A nanobody against DNA polymerase III subunit chi

The target is DNA polymerase III subunit chi from Dethiosulfatarculus sandiegensis: MFVMDAVRHEFVNLAKVGLAPEKACARLAASLQAGGERVLILCADETQAREMDRLLWEFDPVSFVPHGLMTEEGAEQEPVLICFGEASNRNQAEILISLYIPELPFTGGFKHVIQFVPAEDGPELKKARDRYRELKNSGMQLMHTTHLN

The starting binder is a 124-residue nanobody: QVQLQESGGGLVQAGGSLRLSCATSTHLSSKYAVAWFRQAPGKEREFVAVLFLGTGSTDYANSVKNRFTISRDNAKNTVYLQMNSLKPEDTAVYYCAASNNLFVIDDADFLKNWGQGTQVTVSS

The predicted pose of the binder on its target:
Amino acid sequence: MFVMDAVRHEFVNLAKVGLAPEKACARLAASLQAGGERVLILCADETQAREMDRLLWEFDPVSFVPHGLMTEEGAEQEPVLICFGEASNRNQAEILISLYIPELPFTGGFKHVIQFVPAEDGPELKKARDRYRELKNSGMQLMHTTHLN
Amino acid sequence: QVQLQESGGGLVQAGGSLRLSCATSTHLSSKYAVAWFRQAPGKEREFVAVLFLGTGSTDYANSVKNRFTISRDNAKNTVYLQMNSLKPEDTAVYYCAASNNLFVIDDADFLKNWGQGTQVTVSS
Repeated sequence: MFVMDAVRHEFVNLAKVGLAPEKACARLAASLQAGGERVLILCADETQAREMDRLLWEFDPVSFVPHGLMTEEGAEQEPVLICFGEASNRNQAEILISLYIPELPFTGGFKHVIQFVPAEDGPELKKARDRYRELKNSGMQLMHTTHLN
Repeated sequence: QVQLQESGGGLVQAGGSLRLSCATSTHLSSKYAVAWFRQAPGKEREFVAVLFLGTGSTDYANSVKNRFTISRDNAKNTVYLQMNSLKPEDTAVYYCAASNNLFVIDDADFLKNWGQGTQVTVSS
């Protein structure tokens, strides 16, 4: 059965996965790109975006993850695009990996949205719980991930 | 598994107060949160309040905000729910739960270990 706004929302539990969010993001992006997917990585700020860029370059000494950073010419053509600042799907991605809880209307342009649950109590954990409850009450497709392959 | 025992329920007039207790079988570390849920007849269990043991922060369902207070006695392995200005719609069996999975502590669907509960009845 198909629903027009049936976006899959995946919450990756960092306490259970045991990784920093940037490393979990790099692993997910690499795996998705290897499977032929187009991915947008949304970072909270430029510092995080440059860390993501470094991690994807260094992800595996024998593998290559084609990606671009939004400040680079031609980056929107890459299957993985790292962005910060105003959210925009500049590389026609079907999958969003967001390193913060994104604005809900922006998520509607993707088939799959991946976001992270912080290990520690705080405002971001509360945002994650509130977003999960909001999506559950709206009947959205939800996934709570506690392990990465 | 941590064992939990609720107590302190009873019959009370509208506008009255009760304090519920949730005793844990062991001292819970700062990694845990403790939550209260309630279930009225014919309804699903609903979230009431949560205390995060590491930070001391709290959160409440809108229906009980400013009337209920969750707290901890550090010396006694006990978390309390102070219920003030009680209304007939607060009538329910009250349950506590504890978990180190802080993401799901406020969602009854993910919690498996429940005590017997304690009945609160508010008459008008």

The site combines target strand residues F11, V117 and H144 with helix residues A128, R129 and Y132, all of which meet F103 in the binder's CDR3. Nearby, binder L102 rests on target L125, and binder D106, D107 and D109 face the basic target residues R129, R133 and K136. CDR2 gathers around target D121 and reaches target K126. Numbering is sequential along each chain and follows no antibody scheme.

All structures and binding outcomes here are computed, not measured. Each round mutates the best design so far, called the parent sequence.

Round 1 sets F103L/D109N against the parent sequence, and its predicted binding is inferior. Binder L103 reaches the same target residues as phenylalanine, though with a smaller side chain, while the neutral N109 gives up the salt bridge to target K136. The bridge from binder D59 to target K126 also goes. Either mutation could be responsible, and neither is kept.

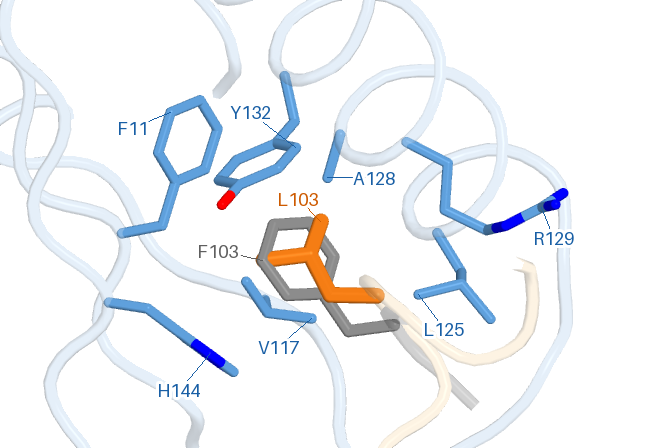
F103L is shown with the old side chain in gray, the new one in orange, and target residues including F11, V117 and Y132 in blue. These views use one predicted model apiece and draw its polar contacts as dashes; the text counts only contacts that most of the models share.

In round 2, F52L/T55N/D59R likely disfavors complex formation strongly. In the parent sequence, F52 lies against target D121 and R129, T55 hydrogen-bonds to target D121, and D59 pairs with target K126. The variant cannot be placed reliably, so its contacts are unknown, although an arginine facing a lysine is a plausible liability.

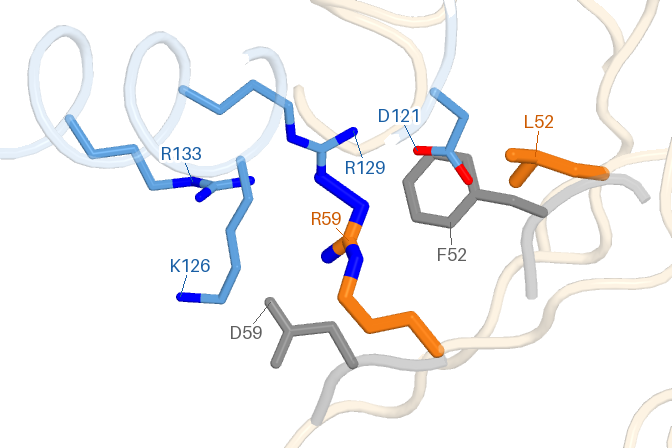
D59R and F52L are shown with target D121, K126, R129 and R133.

In round 3, F52N/L102Q leaves the binder's predicted hold on the target far looser. Polar amides replace two hydrophobic side chains, the ring against target D121 and R129 and the leucine against target L125. No dependable pose emerges. Lost nonpolar contact is a reasonable explanation, but the two mutations cannot be separated.

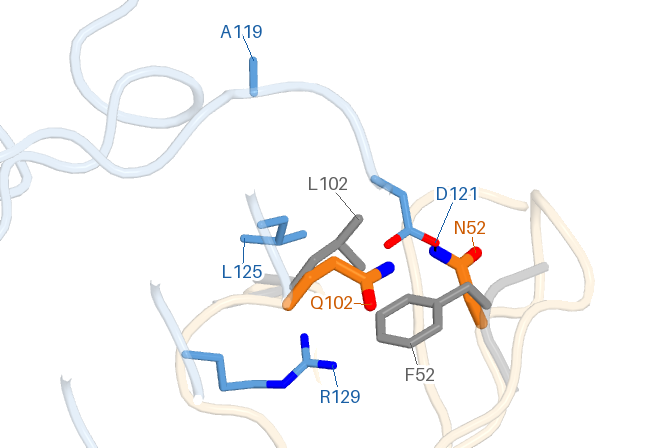
L102Q and F52N appear with target A119, D121, L125 and R129.

Round 4 tries F103I/F110Y, by the model's reckoning a weaker binder than the parent sequence. Binder I103 keeps most of the ring's neighbors but loses target H144, while binder residue 110 shifts from target Y132 to H144. New bonds from binder K31 to target E120 and from binder D107 to target Y132 do not make up the difference. A short, branched side chain may fill the central site less well.

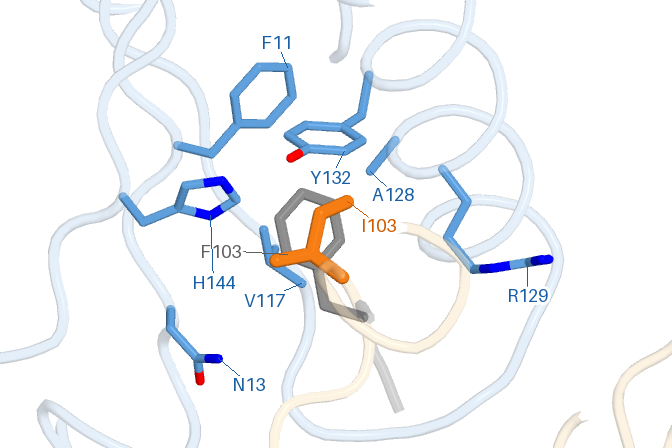
F103I is shown among target F11, V117, R129, Y132 and H144.

In round 5, T55S/F103M/D109E lowers predicted affinity sharply. All three binder positions keep their partners: S55 bonds to target D121, M103 occupies the central site, and E109 pairs with target K136. Binder N101 leaves target K16, and binder V104 meets target Y132. These contacts do not explain so large a drop, and the starting design remains the parent sequence.

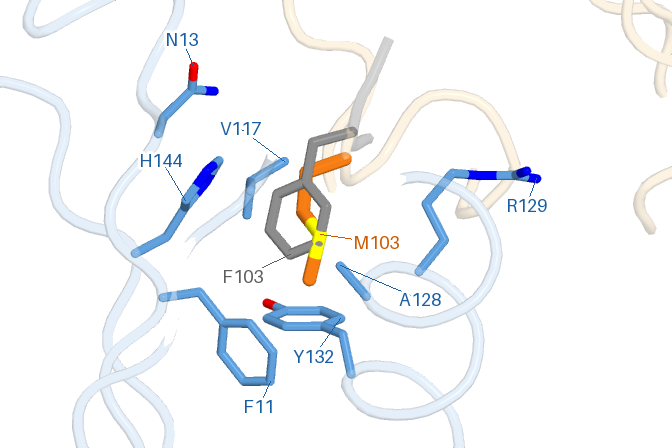
F103M is drawn with target F11, V117, A128, Y132 and H144.

Round 6 compares T55S/N101W/D106E with the parent sequence, and its modelled binding is superior. Binder W101 trades a hydrogen bond to target N13 for a broad contact spanning target K16, H144 and T146. Binder S55 still bonds to target D121, E106 keeps the bridges to target R129 and R133, and F103 now reaches target L125 too. The added packing may outweigh the loss of bonds from binder S57 to target D121 and from binder D109 to target K136, though no single mutation can take the credit. All three are carried forward.

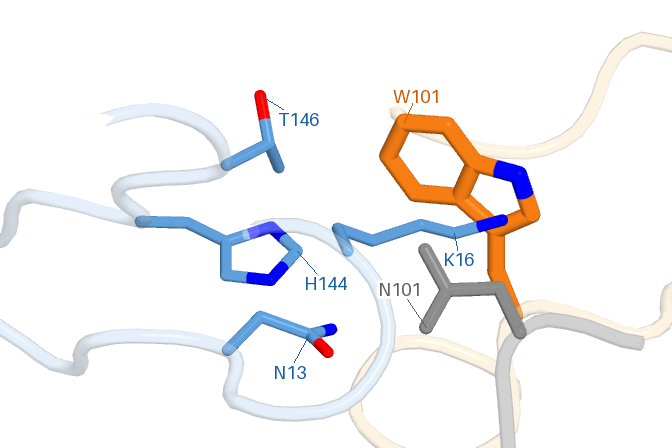
N101W is shown with target N13, K16, H144 and T146.

In round 7, W101N/F103L/E106G is expected to disfavor complex formation heavily. Binder N101 recovers its bond to target N13 but gives up the tryptophan's packing, and L103 no longer reaches target L125 or A128. Glycine at binder position 106 removes the salt bridges to target R129 and R133. With three parts of the interface thinned at once, the cost may be shared.

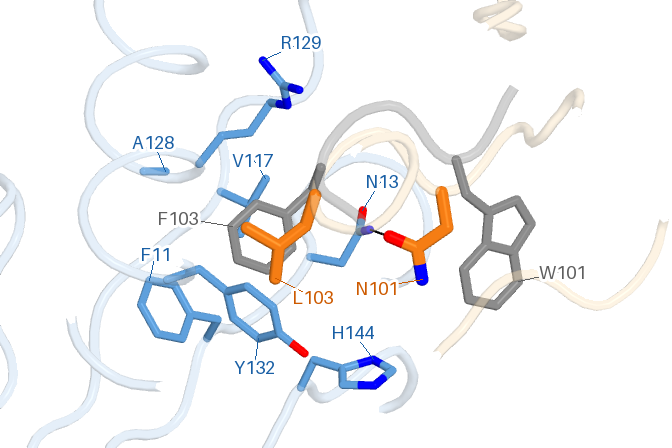
F103L and W101N appear with target F11, N13, V117, Y132 and H144.

In round 8, F52L/D59N/F103G leaves the computed hold much looser. The binder loses two aromatic rings, including the one touching the whole central site, along with the charge through which D59 pairs with target K126 and, in this parent sequence, R129. The model finds no convincing placement, so any benefit from removing an acid near target D130 cannot be seen.

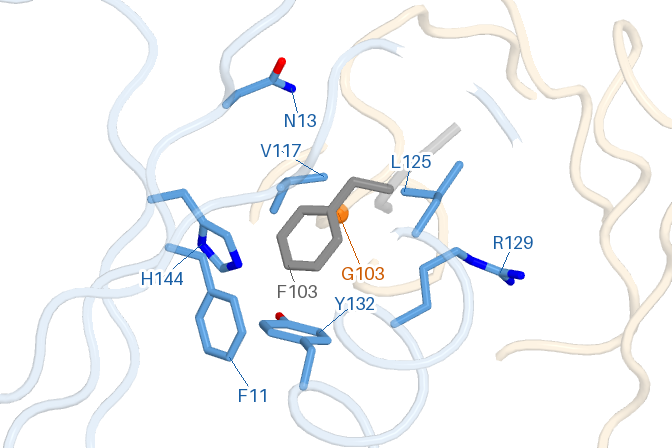
F103G is shown with target F11, V117, L125, R129 and Y132.

Round 9 brings S57N/F110Y, which the model rates a stronger binder than the parent sequence. Binder S57 only grazes target D121, whereas the longer N57 hydrogen-bonds to it, and binder S55 now nestles against it as well. Binder Y110 settles on target H144, where phenylalanine only brushes target Y132 and H144. F110Y was also part of the weaker round 4 variant, so its own contribution is uncertain. Both mutations join the parent sequence.

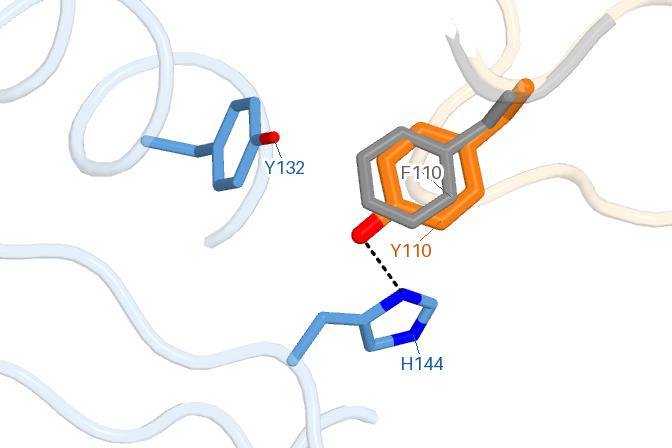
F110Y is drawn beside target Y132 and H144.

In round 10, S55E/D109P cuts predicted affinity steeply. Glutamate replaces a binder hydroxyl bonded to target D121, probably setting two negative charges side by side. Binder D109 hardly engages target K136 by now, but proline could distort the CDR3 backbone. Without a trustworthy pose, both explanations remain inferences.

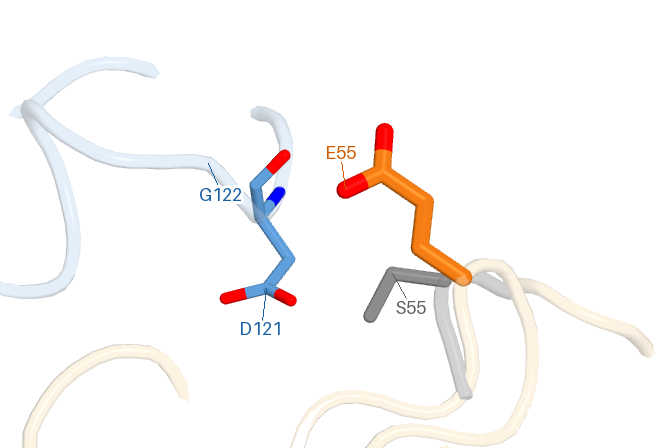
S55E is shown with target D121 and G122, with the variant laid onto the parent's pose.

Round 11 sets F52R/W101Q against the parent sequence, and its computed binding is far inferior. Binder R52 gains a salt bridge to target D121 but sits close to the like charge of target R129. Binder Q101 keeps only a glancing contact with target H144, and the contacts from binder N57 to target D121 and from L102 to target L125 disappear. A neutral ring may suit a spot between opposite charges better than a charged group does.

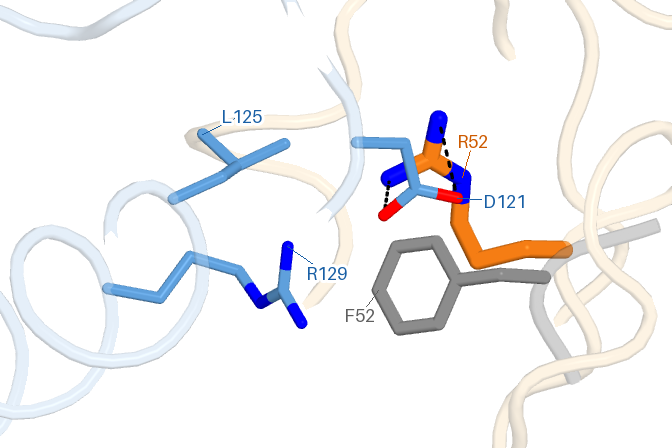
F52R appears with target D121, L125 and R129.

In round 12, F52E/N57Y/F103Y likely works strongly against complex formation. No reliable pose is found. Judging from the parent's contacts, binder E52 could repel target D121, Y57 replaces an amide bonded to that same aspartate, and Y103 brings a hydroxyl into a largely nonpolar site. Any of these could matter.

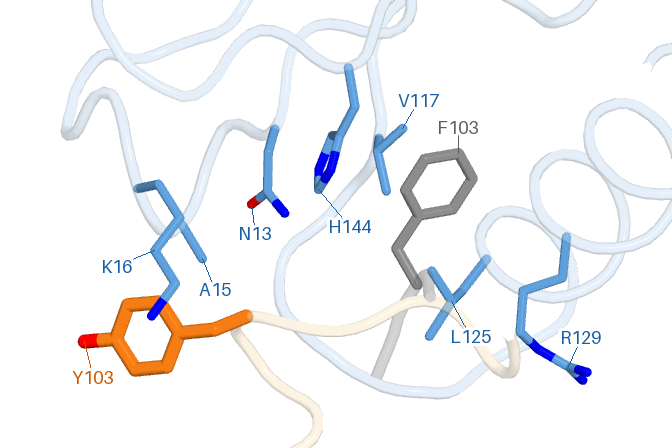
F103Y is shown with target N13, V117, L125, R129 and H144, with the variant laid onto the parent's pose.

In round 13, A108S/L111I leaves the predicted hold tighter. Neither binder position makes a steady target contact before or after, so the contacts do not explain the gain. An effect on the shape of CDR3 is possible. Both mutations are carried forward.

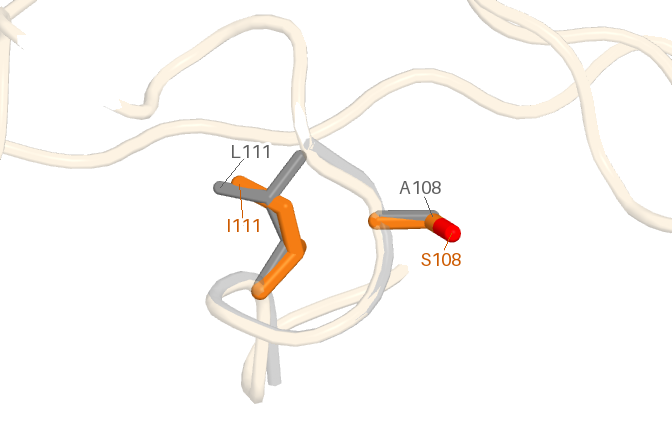
A108S and L111I are shown, with no target residue close enough to be drawn.

Round 14 tries S55P/Y110F, by the model's estimate a much weaker binder than the parent sequence. Binder P55 still touches target D121 but, with neither a hydroxyl nor a backbone NH, cannot donate a hydrogen bond. Binder F110 returns to skimming target Y132 and H144. Either loss may contribute, as may proline's constraint on CDR2.

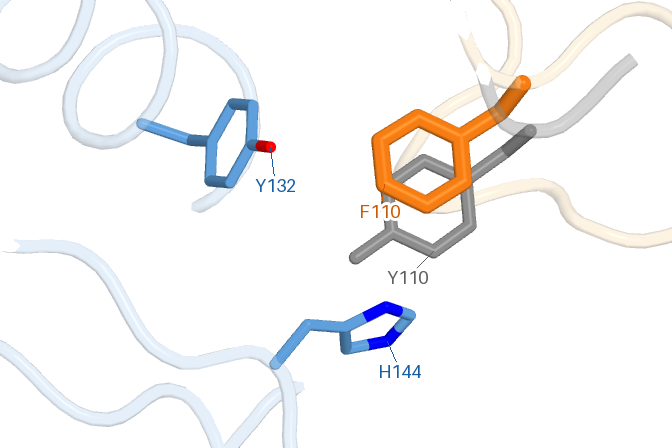
Y110F is drawn with target Y132 and H144.

In round 15, F103W/D109Y lowers modelled affinity by a large margin. Binder W103 picks up target N13 but loses target L125, A128 and R129, which suggests that the larger ring cannot sit against the helix as phenylalanine does. Binder V104 also leaves target H144, and Y109 finds no steady partner in place of the faint contact with target K136.

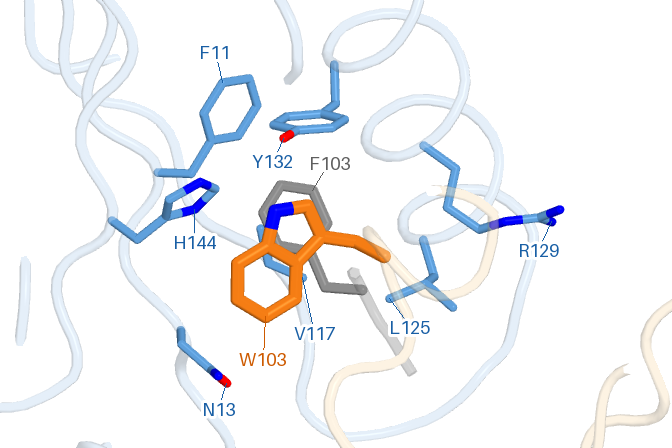
F103W is shown among target F11, N13, L125, R129 and Y132.

Round 16 compares S55V/F103H with the parent sequence, and its predicted binding is far inferior. Binder V55 touches target D121 without the hydrogen bond. Binder H103 gains a hydrogen bond to target H144 but loses target L125, and binder V104 again leaves target H144. The new bond apparently cannot offset a missing hydroxyl at one position and a smaller, more polar ring at the other.

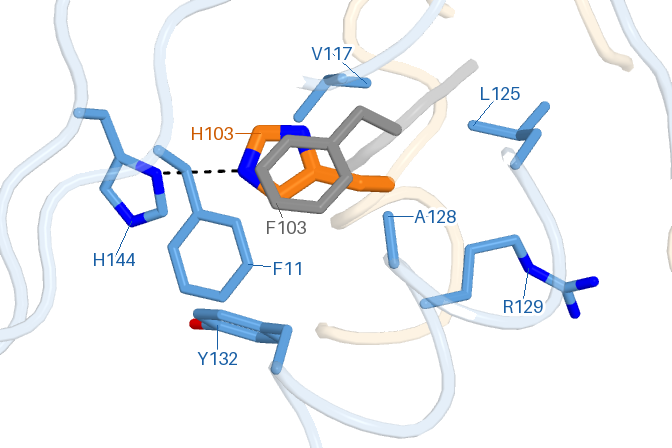
F103H appears with target F11, V117, L125, Y132 and H144.

The best design is the round 13 variant, which carries T55S/S57N/N101W/D106E/A108S/F110Y/L111I. It has a confidently modelled interface and is predicted to bind far better than the start: QVQLQESGGGLVQAGGSLRLSCATSTHLSSKYAVAWFRQAPGKEREFVAVLFLGSGNTDYANSVKNRFTISRDNAKNTVYLQMNSLKPEDTAVYYCAASNWLFVIEDSDYIKNWGQGTQVTVSS

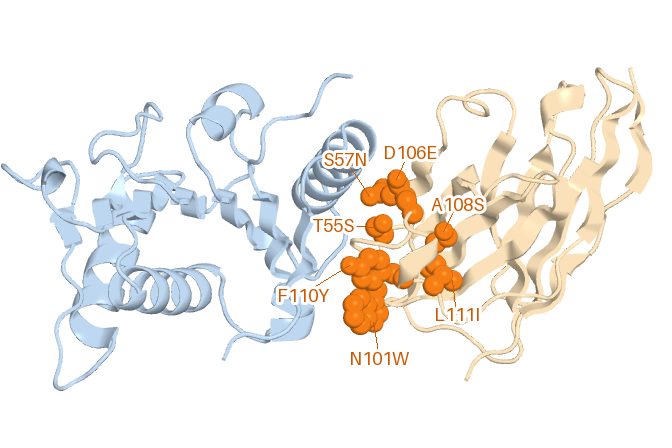
The whole final complex is shown with the target in pale blue, the binder in pale orange, and side chains that differ from the start as orange spheres.

The predictions favor a binder built around F103, which spans target F11, V117, L125, A128, R129, Y132 and H144. Every variant replacing it, whether with an aliphatic residue, glycine or another aromatic, fares worse, as does every variant replacing binder F52 between target D121 and R129. Mutations always come in groups, so these preferences are inferred. Around that center, the favored binder has L102 on target L125, a broad W101 over target K16, H144 and T146, and V104 and Y110 against target H144.

At the polar rim, the predictions favor neutral hydrogen-bond donors at binder positions 55 and 57 for target D121. They also favor acids facing the basic helix, with binder D59 at target K126 and R129, E106 at target R129 and R133, and D107 at target K136. Binder S108 and I111 are worth keeping together despite making no steady contact. The changes to avoid in the binder are charge or loss of the ring at 52, an acid or a nonpolar side chain at 55, a small amide in place of W101, proline at 55 or 109, and any of the tested substitutes for F103.